An antibody Fv against a DsrE/DsrF-like protein from Bradyrhizobium

Let's begin with a glutamine. It sits in a helix near the C-terminus of our target, a DsrE/DsrF-like family protein from Bradyrhizobium, and both chains of our starting antibody fragment reach toward it. All the structures and binding outcomes here come from computation, not experiment.

Here is the target: MVYHLSDAKKVNFVLGSIQNHIDGVGGPEHVTIALVIHGPALKAFHRAHANPDISKRVGDFSKDGVELAACGNTMKAQNVTLTDLLPGFANAERGGVVRLAKLQAQGYLYLRP

And here is the starting Fv: VH: EVQLVQSGAEVKKPGASVKVSCEASGYTFTSYLINWVRQATGQGPEWMGWMSPKSGITGYAQKFQGRVTLTGDTSISTAYMELSSLRSEDTAVYYCAREPLPYSPGPPLGLDLWGRGTLVTVSS VL: DIVMTQSPSILSASVGDRVTITCRASQTIGYNLAWYQQKPAEAPKLLIYKVSTLQSGVPSRFSGSGSGTEFTLTISSLQPDDFGIYYCQQKFFDDINFGQGTKVEIK

Folding the sequences together gives this model.
């Protein structure tokens, strides 16, 4: 499953949806999940802005093997690199839309809560 | 019988290109990814890339970016790997391998079906 | 690139022995790990996927465990058919990487 997050107001809802998905299938080993973040929502994942709850949940998702992809175009627009983001992110250098297309080509089902 | 049948062994000179074919049978070709993996004698497997037969979208290992081209022909259920600018270090057995999609039958993210391999020898 | 490091490189064992092979990832990969067996002159054969799930047709003496960066393959009672080379493999962010291999041979 690939989750698409761009709206800053939906950050907690999407993170909660991912956690509920993992819990609902009985653990992270039973699911393959990616989260692609672009637009205003990415600011919630800057080290300088992230609150402790978001930092913990992102850390847990990274340990569970959830792919955390930041849109490269958004990173450029917000003047950040991977070291400015929470640990566990990868740079979708060609953009979030390109990463979403590649994930769907690999059979990920698309969800934008 | 579910199988991947690869083209025969090839001998090439440095600087040439090689194109290896992989014909799928016994399953829905467009419902699985095709991965290409090579293995030199005495070495571990080395992943080269994946291709979606349905969409033609690919992902390449960084080492092979610019030298490898992965394609498919759904009308004959066949995948192709072309490697250009060959060097002696490219001497290896080249495998195609199937990767199940999350909703397809089979182990997710595992390479559950392999061809028998195609030996490519690059010598001057 | 995520580097997959196996230990030991060579393991000498007798039929009936309990065999354990370790695979370490250079960064966390969660549960995105598979194990393969390779016999001479053959393609690799999938044994285990998602760390601990046995592929159909694989004997129950094979098991896998671990998470994150540390993983093990265990053969509870080694059989003559189990001698060969074993590889771990990960997939993360379109990257597939194999370990360098562990040869299990007759003592």
């Amino acid at each position: 499953m690939v989750y698409h997050l761009s709206d800053a107001k939906k950050v907690n809802f999407v993170l909660g949806s991912i956690q509920n998905h993992i819990d609902g299938v009985g653990g992270p080993e039973h699911v393959t999940i990616a989260l692609v973040i672009h637009g205003p929502a990415l600011k919630a994942f800057h080290r300088a802005h992230a609150n402790p709850d978001i930092s913990k949940r992102v850390g847990d998702f990274s340990k569970d093997g959830v792919e955390l992809a930041a849109c490269g175009n958004t990173m450029k627009a917000q003047n950040v690199t991977l070291t400015d983001l929470l640990p566990g992110f990868a740079n979708a250098e060609r953009g979030g839309v390109v990463r979403l297309a590649k994930l769907q080509a690999q059979g990920y089902l698309y969800l934008r809560p | 019988e579910v199988q991947l049948v690869q083209s025969g062994a090839e001998v090439k000179k440095p600087g040439a290109s090689v194109k290896v074919s992989c014909e799928a049978s016994g399953y829905t070709f467009t419902s699985y990814l095709i991965n290409w993996v090579r293995q030199a004698t005495g070495q571990g497997p080395e992943w080269m890339g994946w291709m979606s037969p349905k969409s033609g979208i690919t992902g390449y290992a960084q080492k092979f970016q610019g030298r490898v081209t992965l394609t498919g022909d759904t009308s004959i259920s066949t995948a192709y790997m072309e490697l250009s600018s060959l060097r002696s270090e490219d001497t290896a057995v080249y495998y195609c391998a199937r990767e199940p999609l999350p909703y397809s039958p089979g182990p997710p993210l595992g390479l559950d079906l392999w061809g028998r391999g195609t030996l490519v020898t690059v010598s001057s | 690139d995520i580097v997959m490091t196996q230990s030991p490189s060579i393991l000498s064992a007798s039929v009936g022995d309990r065999v354990t092979i370790t695979c370490r990832a250079s960064q966390t990969i969660g549960y995105n790990l598979a194990w393969y067996q390779q016999k001479p002159a053959e393609a690799p054969k999938l044994l285990i996927y998602k760390v601990s799930t046995l592929q159909s047709g694989v004997p129950s003496r094979f098991s896998g465990s671990g998470s994150g960066t540390e993983f093990t393959l265990t053969i509870s009672s080694l059989q003559p058919d189990d001698f060969g080379i074993y590889y771990c493999q990960q997939k993360f962010f379109d990257d597939i990487n194999f370990g360098q291999g562990t040869k299990v041979e007759i003592k």

Numbering runs sequentially along each chain. Antibody residues carry VH or VL, and all others belong to the target.

Our glutamine is Q106. VH L33, VH W50 and VH L101 surround it, and VL K91 makes a hydrogen bond to it. Nearby, VL D94 forms a salt bridge with R99, while VL K50 hydrogen-bonds to T32 and the backbone of V31. We compare each candidate with the best design so far, which I'll call the reference.

We start in CDR-H3. Following VH G110A, the Fv is predicted to bind the target more strongly. Neither the glycine nor the alanine makes a lasting contact with the target, so the contacts offer no explanation. Alanine allows fewer backbone conformations than glycine and may steady the loop, but that is an inference. This candidate becomes the reference.

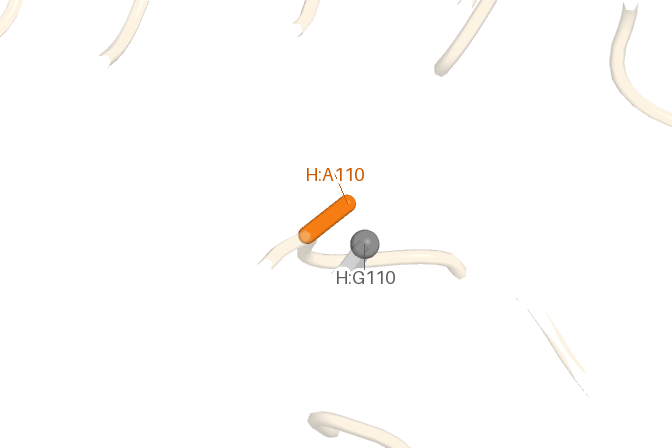
VH G110A, with no target residue near enough to draw; in the close-ups, the old side chain is gray, the new one orange and target residues blue. Dashes in these pictures mark polar contacts in a single prediction; the text goes by what most predictions agree on, which may be fewer bonds.

Engineered into the reference, the VL T53K mutation in CDR-L2 leaves predicted binding about the same. The threonine has no consistent partner on the target, whereas the longer lysine reaches the backbone of E29 and forms a hydrogen bond. Perhaps tying down a flexible, solvated side chain costs about as much as the bond returns. We keep the threonine.

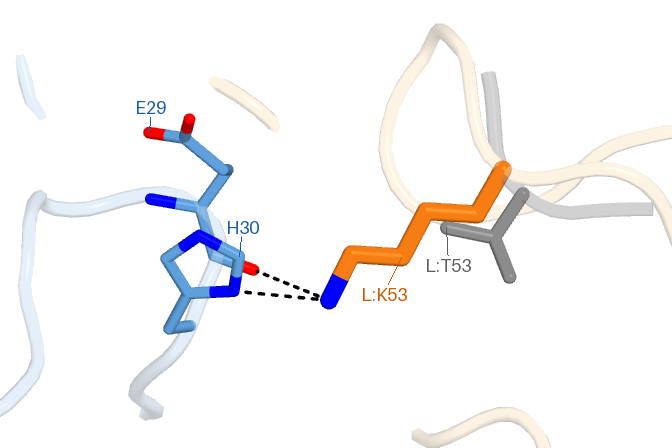
VL T53K, with the target's E29 and H30.

The VH L109Q variant, in CDR-H3, is built from the reference, and it is predicted to be the weaker binder. Both leucine and glutamine lie against T32, in a strand of the target. What changes is the chemistry: a hydrocarbon surface gives way to an amide that finds no hydrogen bond with the target. That suggests a preference for a nonpolar side chain, and the leucine stays.

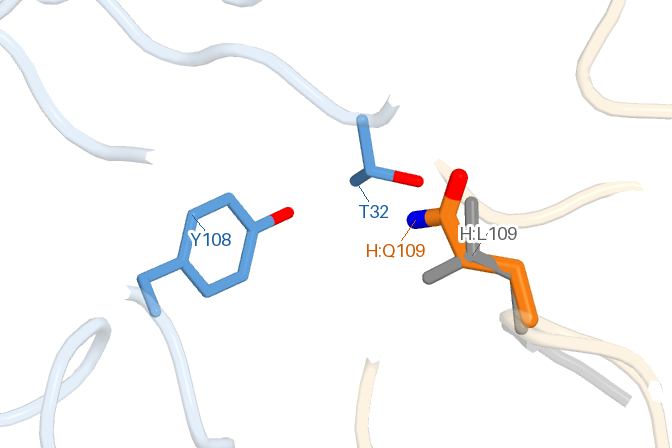
VH L109Q, with the target's T32 and Y108.

Following VH P105G, also in CDR-H3, the modelled binding is stronger. Neither residue holds on to the target, and the differences appear elsewhere. VL N32 gains a hydrogen bond to the backbone of G65, while VH Y103 loses contact with the target's L109. Removing the proline ring plausibly lets the loop, and the Fv with it, settle a little differently. The reference now carries VH G110A/P105G.

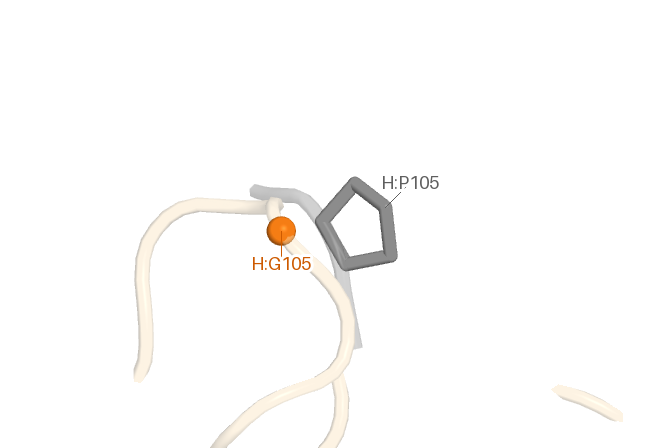
VH P105G, with no target residue within drawing distance.

Put into this reference, the VH T58W mutation in CDR-H2 preserves the predicted binding. The threonine only grazes K102, and the much larger tryptophan does no more, although nearby VH W50 now rests against that lysine. Extra bulk seems to achieve little at a position that hardly reaches the target, so we leave the mutation behind.

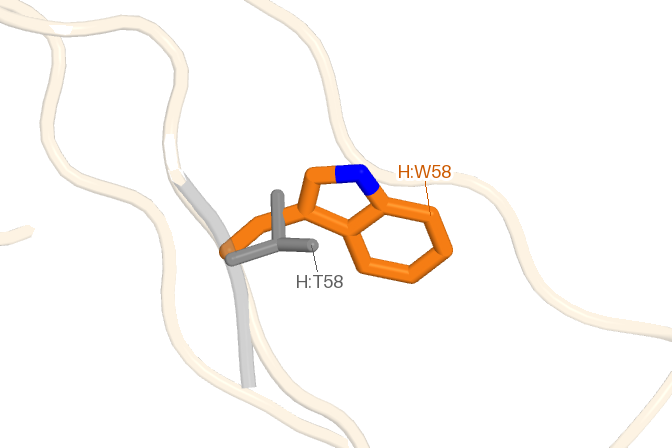
VH T58W, shown without any target residue because none lies close enough.

Next we build VH W50Q, in the same loop, and it is predicted to be a far weaker binder. The tryptophan covers A105 and Q106, whereas the glutamine just brushes Q106. The effects spread to the other chain, where VL K91 loses its hydrogen bond to Q106, VL K50 loses its bond to T32, and VL F93 leaves N91.

New contacts do appear. VH S52 bonds to the backbone of A105, VL Y31 meets D64, and VL D94 forms a salt bridge with K102, but they do not make up the loss. My reading is that the broad indole ring seats the whole Fv against this helix. We keep the tryptophan.

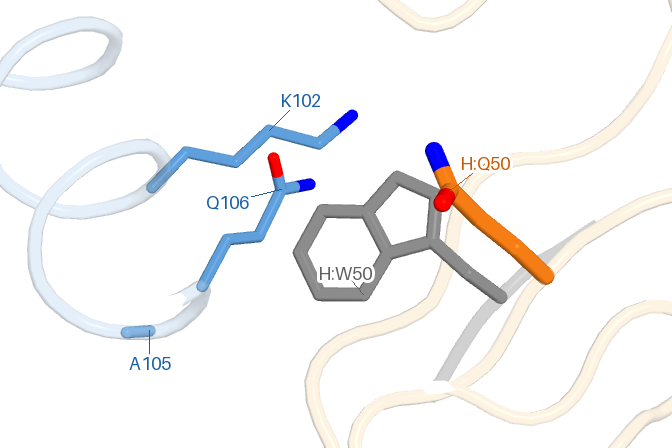
VH W50Q, with the target's K102, A105 and Q106.

Following VH P102V, back in CDR-H3, the Fv is expected to bind more strongly. Valine touches T32, G107 and Y108, just as proline does, but there is now a hydrogen bond between its backbone and that of Q106. Proline has no backbone NH to donate, so freeing that group is a likely source of the gain. Around it, VH Y103 comes against T32, while VH L101 lets go of G107 and VL F93 of A69. The reference becomes VH G110A/P105G/P102V.

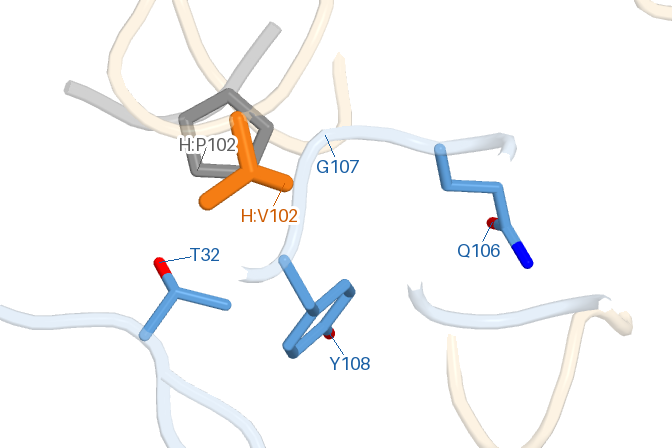
VH P102V, with the target's T32, Q106, G107 and Y108.

Engineered into that reference, the VL K50E mutation in CDR-L2 loosens the predicted binding. Lysine hydrogen-bonds to T32 and the backbone of V31. Glutamate makes neither bond and only skims E29, another acid. Neighboring contacts go too: VH Y103 with V31, VH L109 with T32, and the bond from VL N32 to G65. A carboxylate cannot donate hydrogen bonds as lysine does, which probably accounts for the loss. The reference stands.

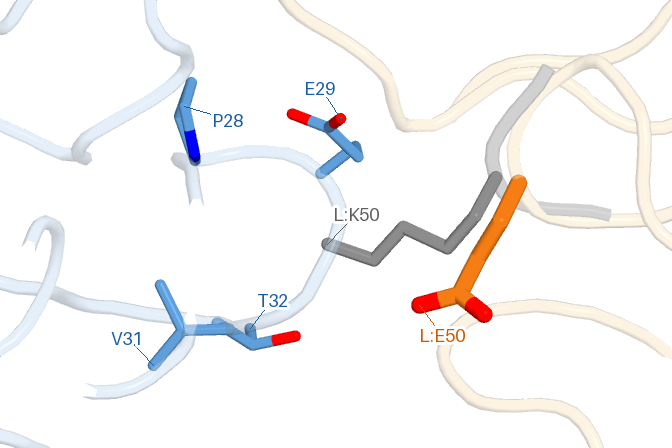
VL K50E, with the target's P28, E29, V31 and T32.

The VL K50W variant, built from the same reference, is also computed to be the weaker binder. The ring makes only glancing contact with E29, V31 and T32. The lysine's bonds vanish, along with the same neighboring contacts, though VL F93 regains A69. Since tryptophan is neutral, charge repulsion cannot explain both results. More likely, this spot needs the reach and hydrogen bonding of lysine, which we retain.

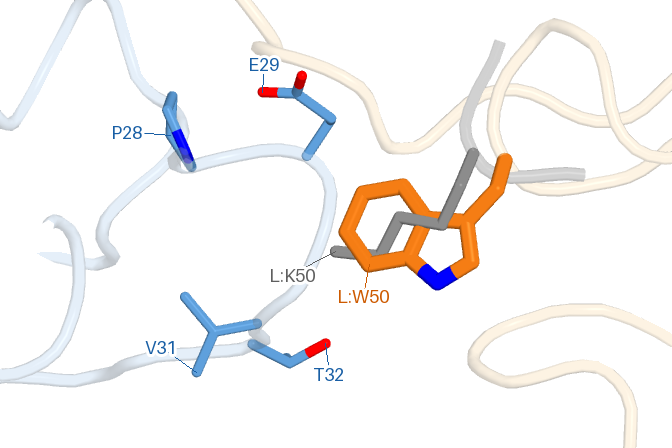
VL K50W, with the target's P28, E29, V31 and T32.

Following VL K91Y, in CDR-L3, predicted binding is far weaker. The lysine hydrogen-bonds to Q106, but with tyrosine the modelled complex is too uncertain for us to describe any new contacts. A rigid ring may be unable to fit where the slender lysine reaches in, although we cannot confirm that here. The lysine remains.

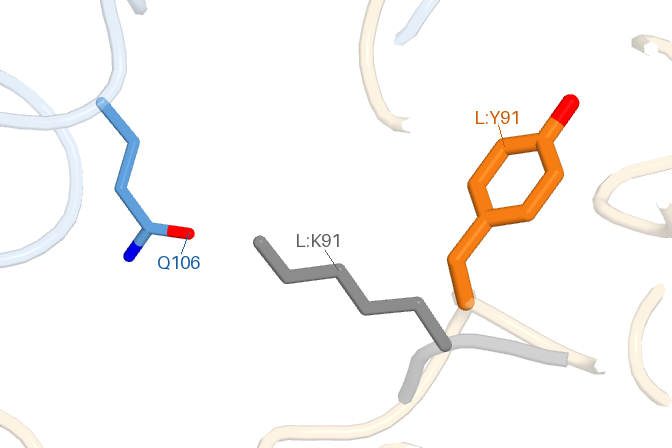
VL K91Y, with the variant laid onto the earlier design's pose beside the target's Q106.

Introduced into the reference, the VH V102A mutation leaves the expected binding roughly unchanged. Alanine gives up T32 but keeps G107, Y108 and the backbone bond with Q106, while VH L101 returns to G107. This supports the idea that the backbone matters more here than the size of the side chain. With no clear gain, we stay with valine.

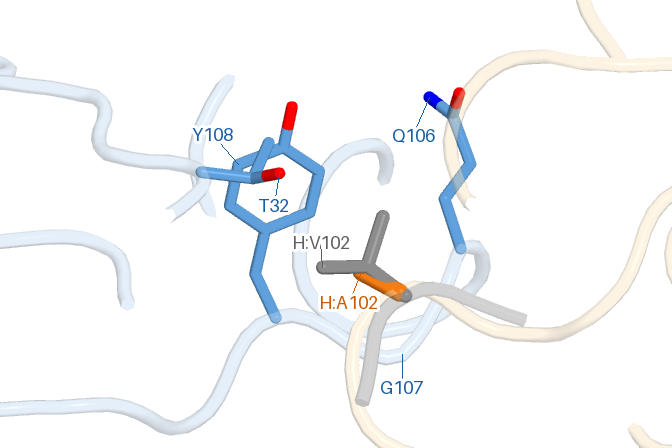
VH V102A, with the target's T32, Q106, G107 and Y108.

The VL F93L variant, in CDR-L3, is predicted to be neither stronger nor weaker than the reference. Phenylalanine spreads across E67, A90, N91, A92 and R99, and leucine retains only E67 and A90. Meanwhile VL F92 shifts from A90 to G65, V66 and E67, which may compensate. The aromatic ring seems dispensable, but we have no reason to replace it.

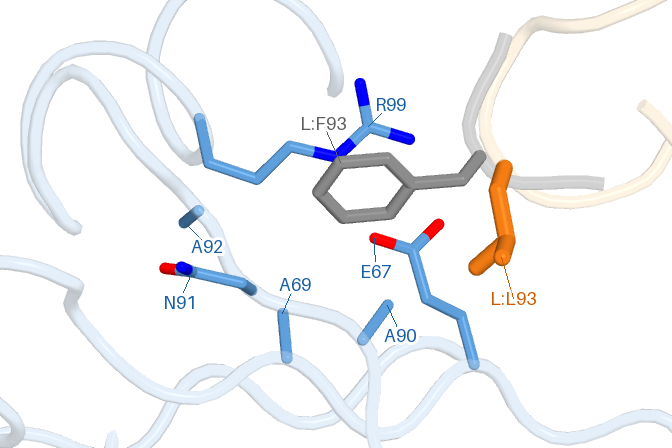
VL F93L, with the target's E67, A69, A90, N91, A92 and R99.

Following VH G59D, in CDR-H2, the Fv is predicted to bind about as strongly as before. Glycine scarcely reaches K102, whereas aspartate forms a salt bridge with it. Charged groups must shed water to pair up, and that cost may cancel the benefit. We do not carry the mutation forward.

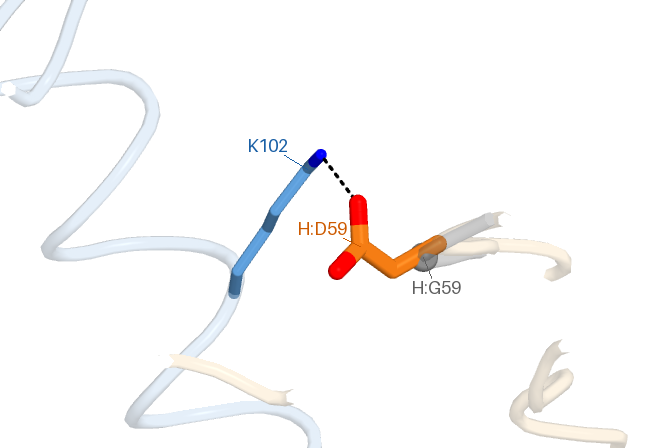
VH G59D, with the target's K102.

Engineered into the reference, the VH V102I mutation maintains the modelled binding. Isoleucine lies against T32, G107 and Y108 and keeps the backbone bond with Q106, just like valine. So alanine, valine and isoleucine perform alike, and all have the backbone NH that proline lacks. Valine stays.

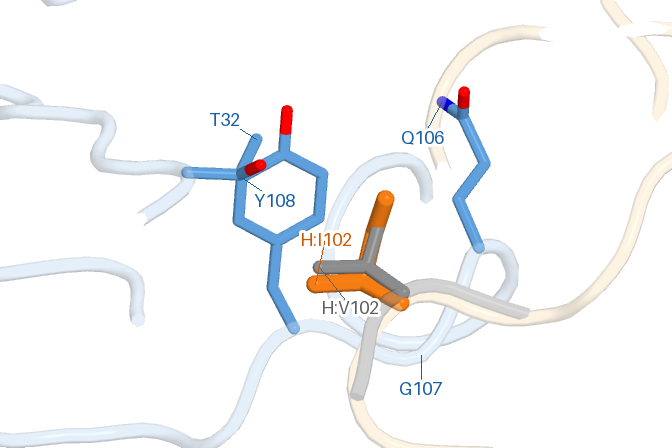
VH V102I, with the target's T32, Q106, G107 and Y108.

That leaves VH P102V/P105G/G110A as our best design, with every mutation in CDR-H3. It is predicted to bind far more strongly than the starting Fv, and its interface is modelled with confidence.

Here is its sequence: VH: EVQLVQSGAEVKKPGASVKVSCEASGYTFTSYLINWVRQATGQGPEWMGWMSPKSGITGYAQKFQGRVTLTGDTSISTAYMELSSLRSEDTAVYYCAREPLVYSGGPPLALDLWGRGTLVTVSS VL: DIVMTQSPSILSASVGDRVTITCRASQTIGYNLAWYQQKPAEAPKLLIYKVSTLQSGVPSRFSGSGSGTEFTLTISSLQPDDFGIYYCQQKFFDDINFGQGTKVEIK

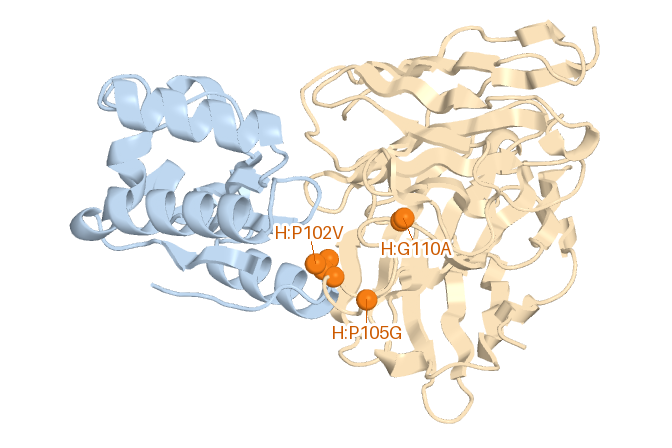
The final complex, with the target pale blue, the Fv pale orange and the side chains that differ from the start as orange spheres.

So what does this target want? Around Q106, the predictions favor a broad tryptophan at VH 50, a hydrogen-bonding lysine at VL 91, and a backbone free to bond at VH 102, where alanine, valine and isoleucine all serve. At V31 and T32, they favor lysine at VL 50 and nonpolar leucine at VH 109. Within CDR-H3, they prefer glycine at VH 105 and alanine at VH 110, probably for loop shape. VH Y103 against M1, V31 and T32, and VL D94 paired with R99, also contribute contacts, though neither is tested by mutation.

The predictions argue against glutamine at VH 50 or VH 109, glutamate or tryptophan at VL 50, tyrosine at VL 91, and proline at VH 102. They are indifferent to leucine at VL 93, added bulk at VH 58, and new polar contacts from VL 53 or VH 59. What they favor overall is preserving the contacts at Q106 and T32 while tuning the CDR-H3 backbone that runs between them.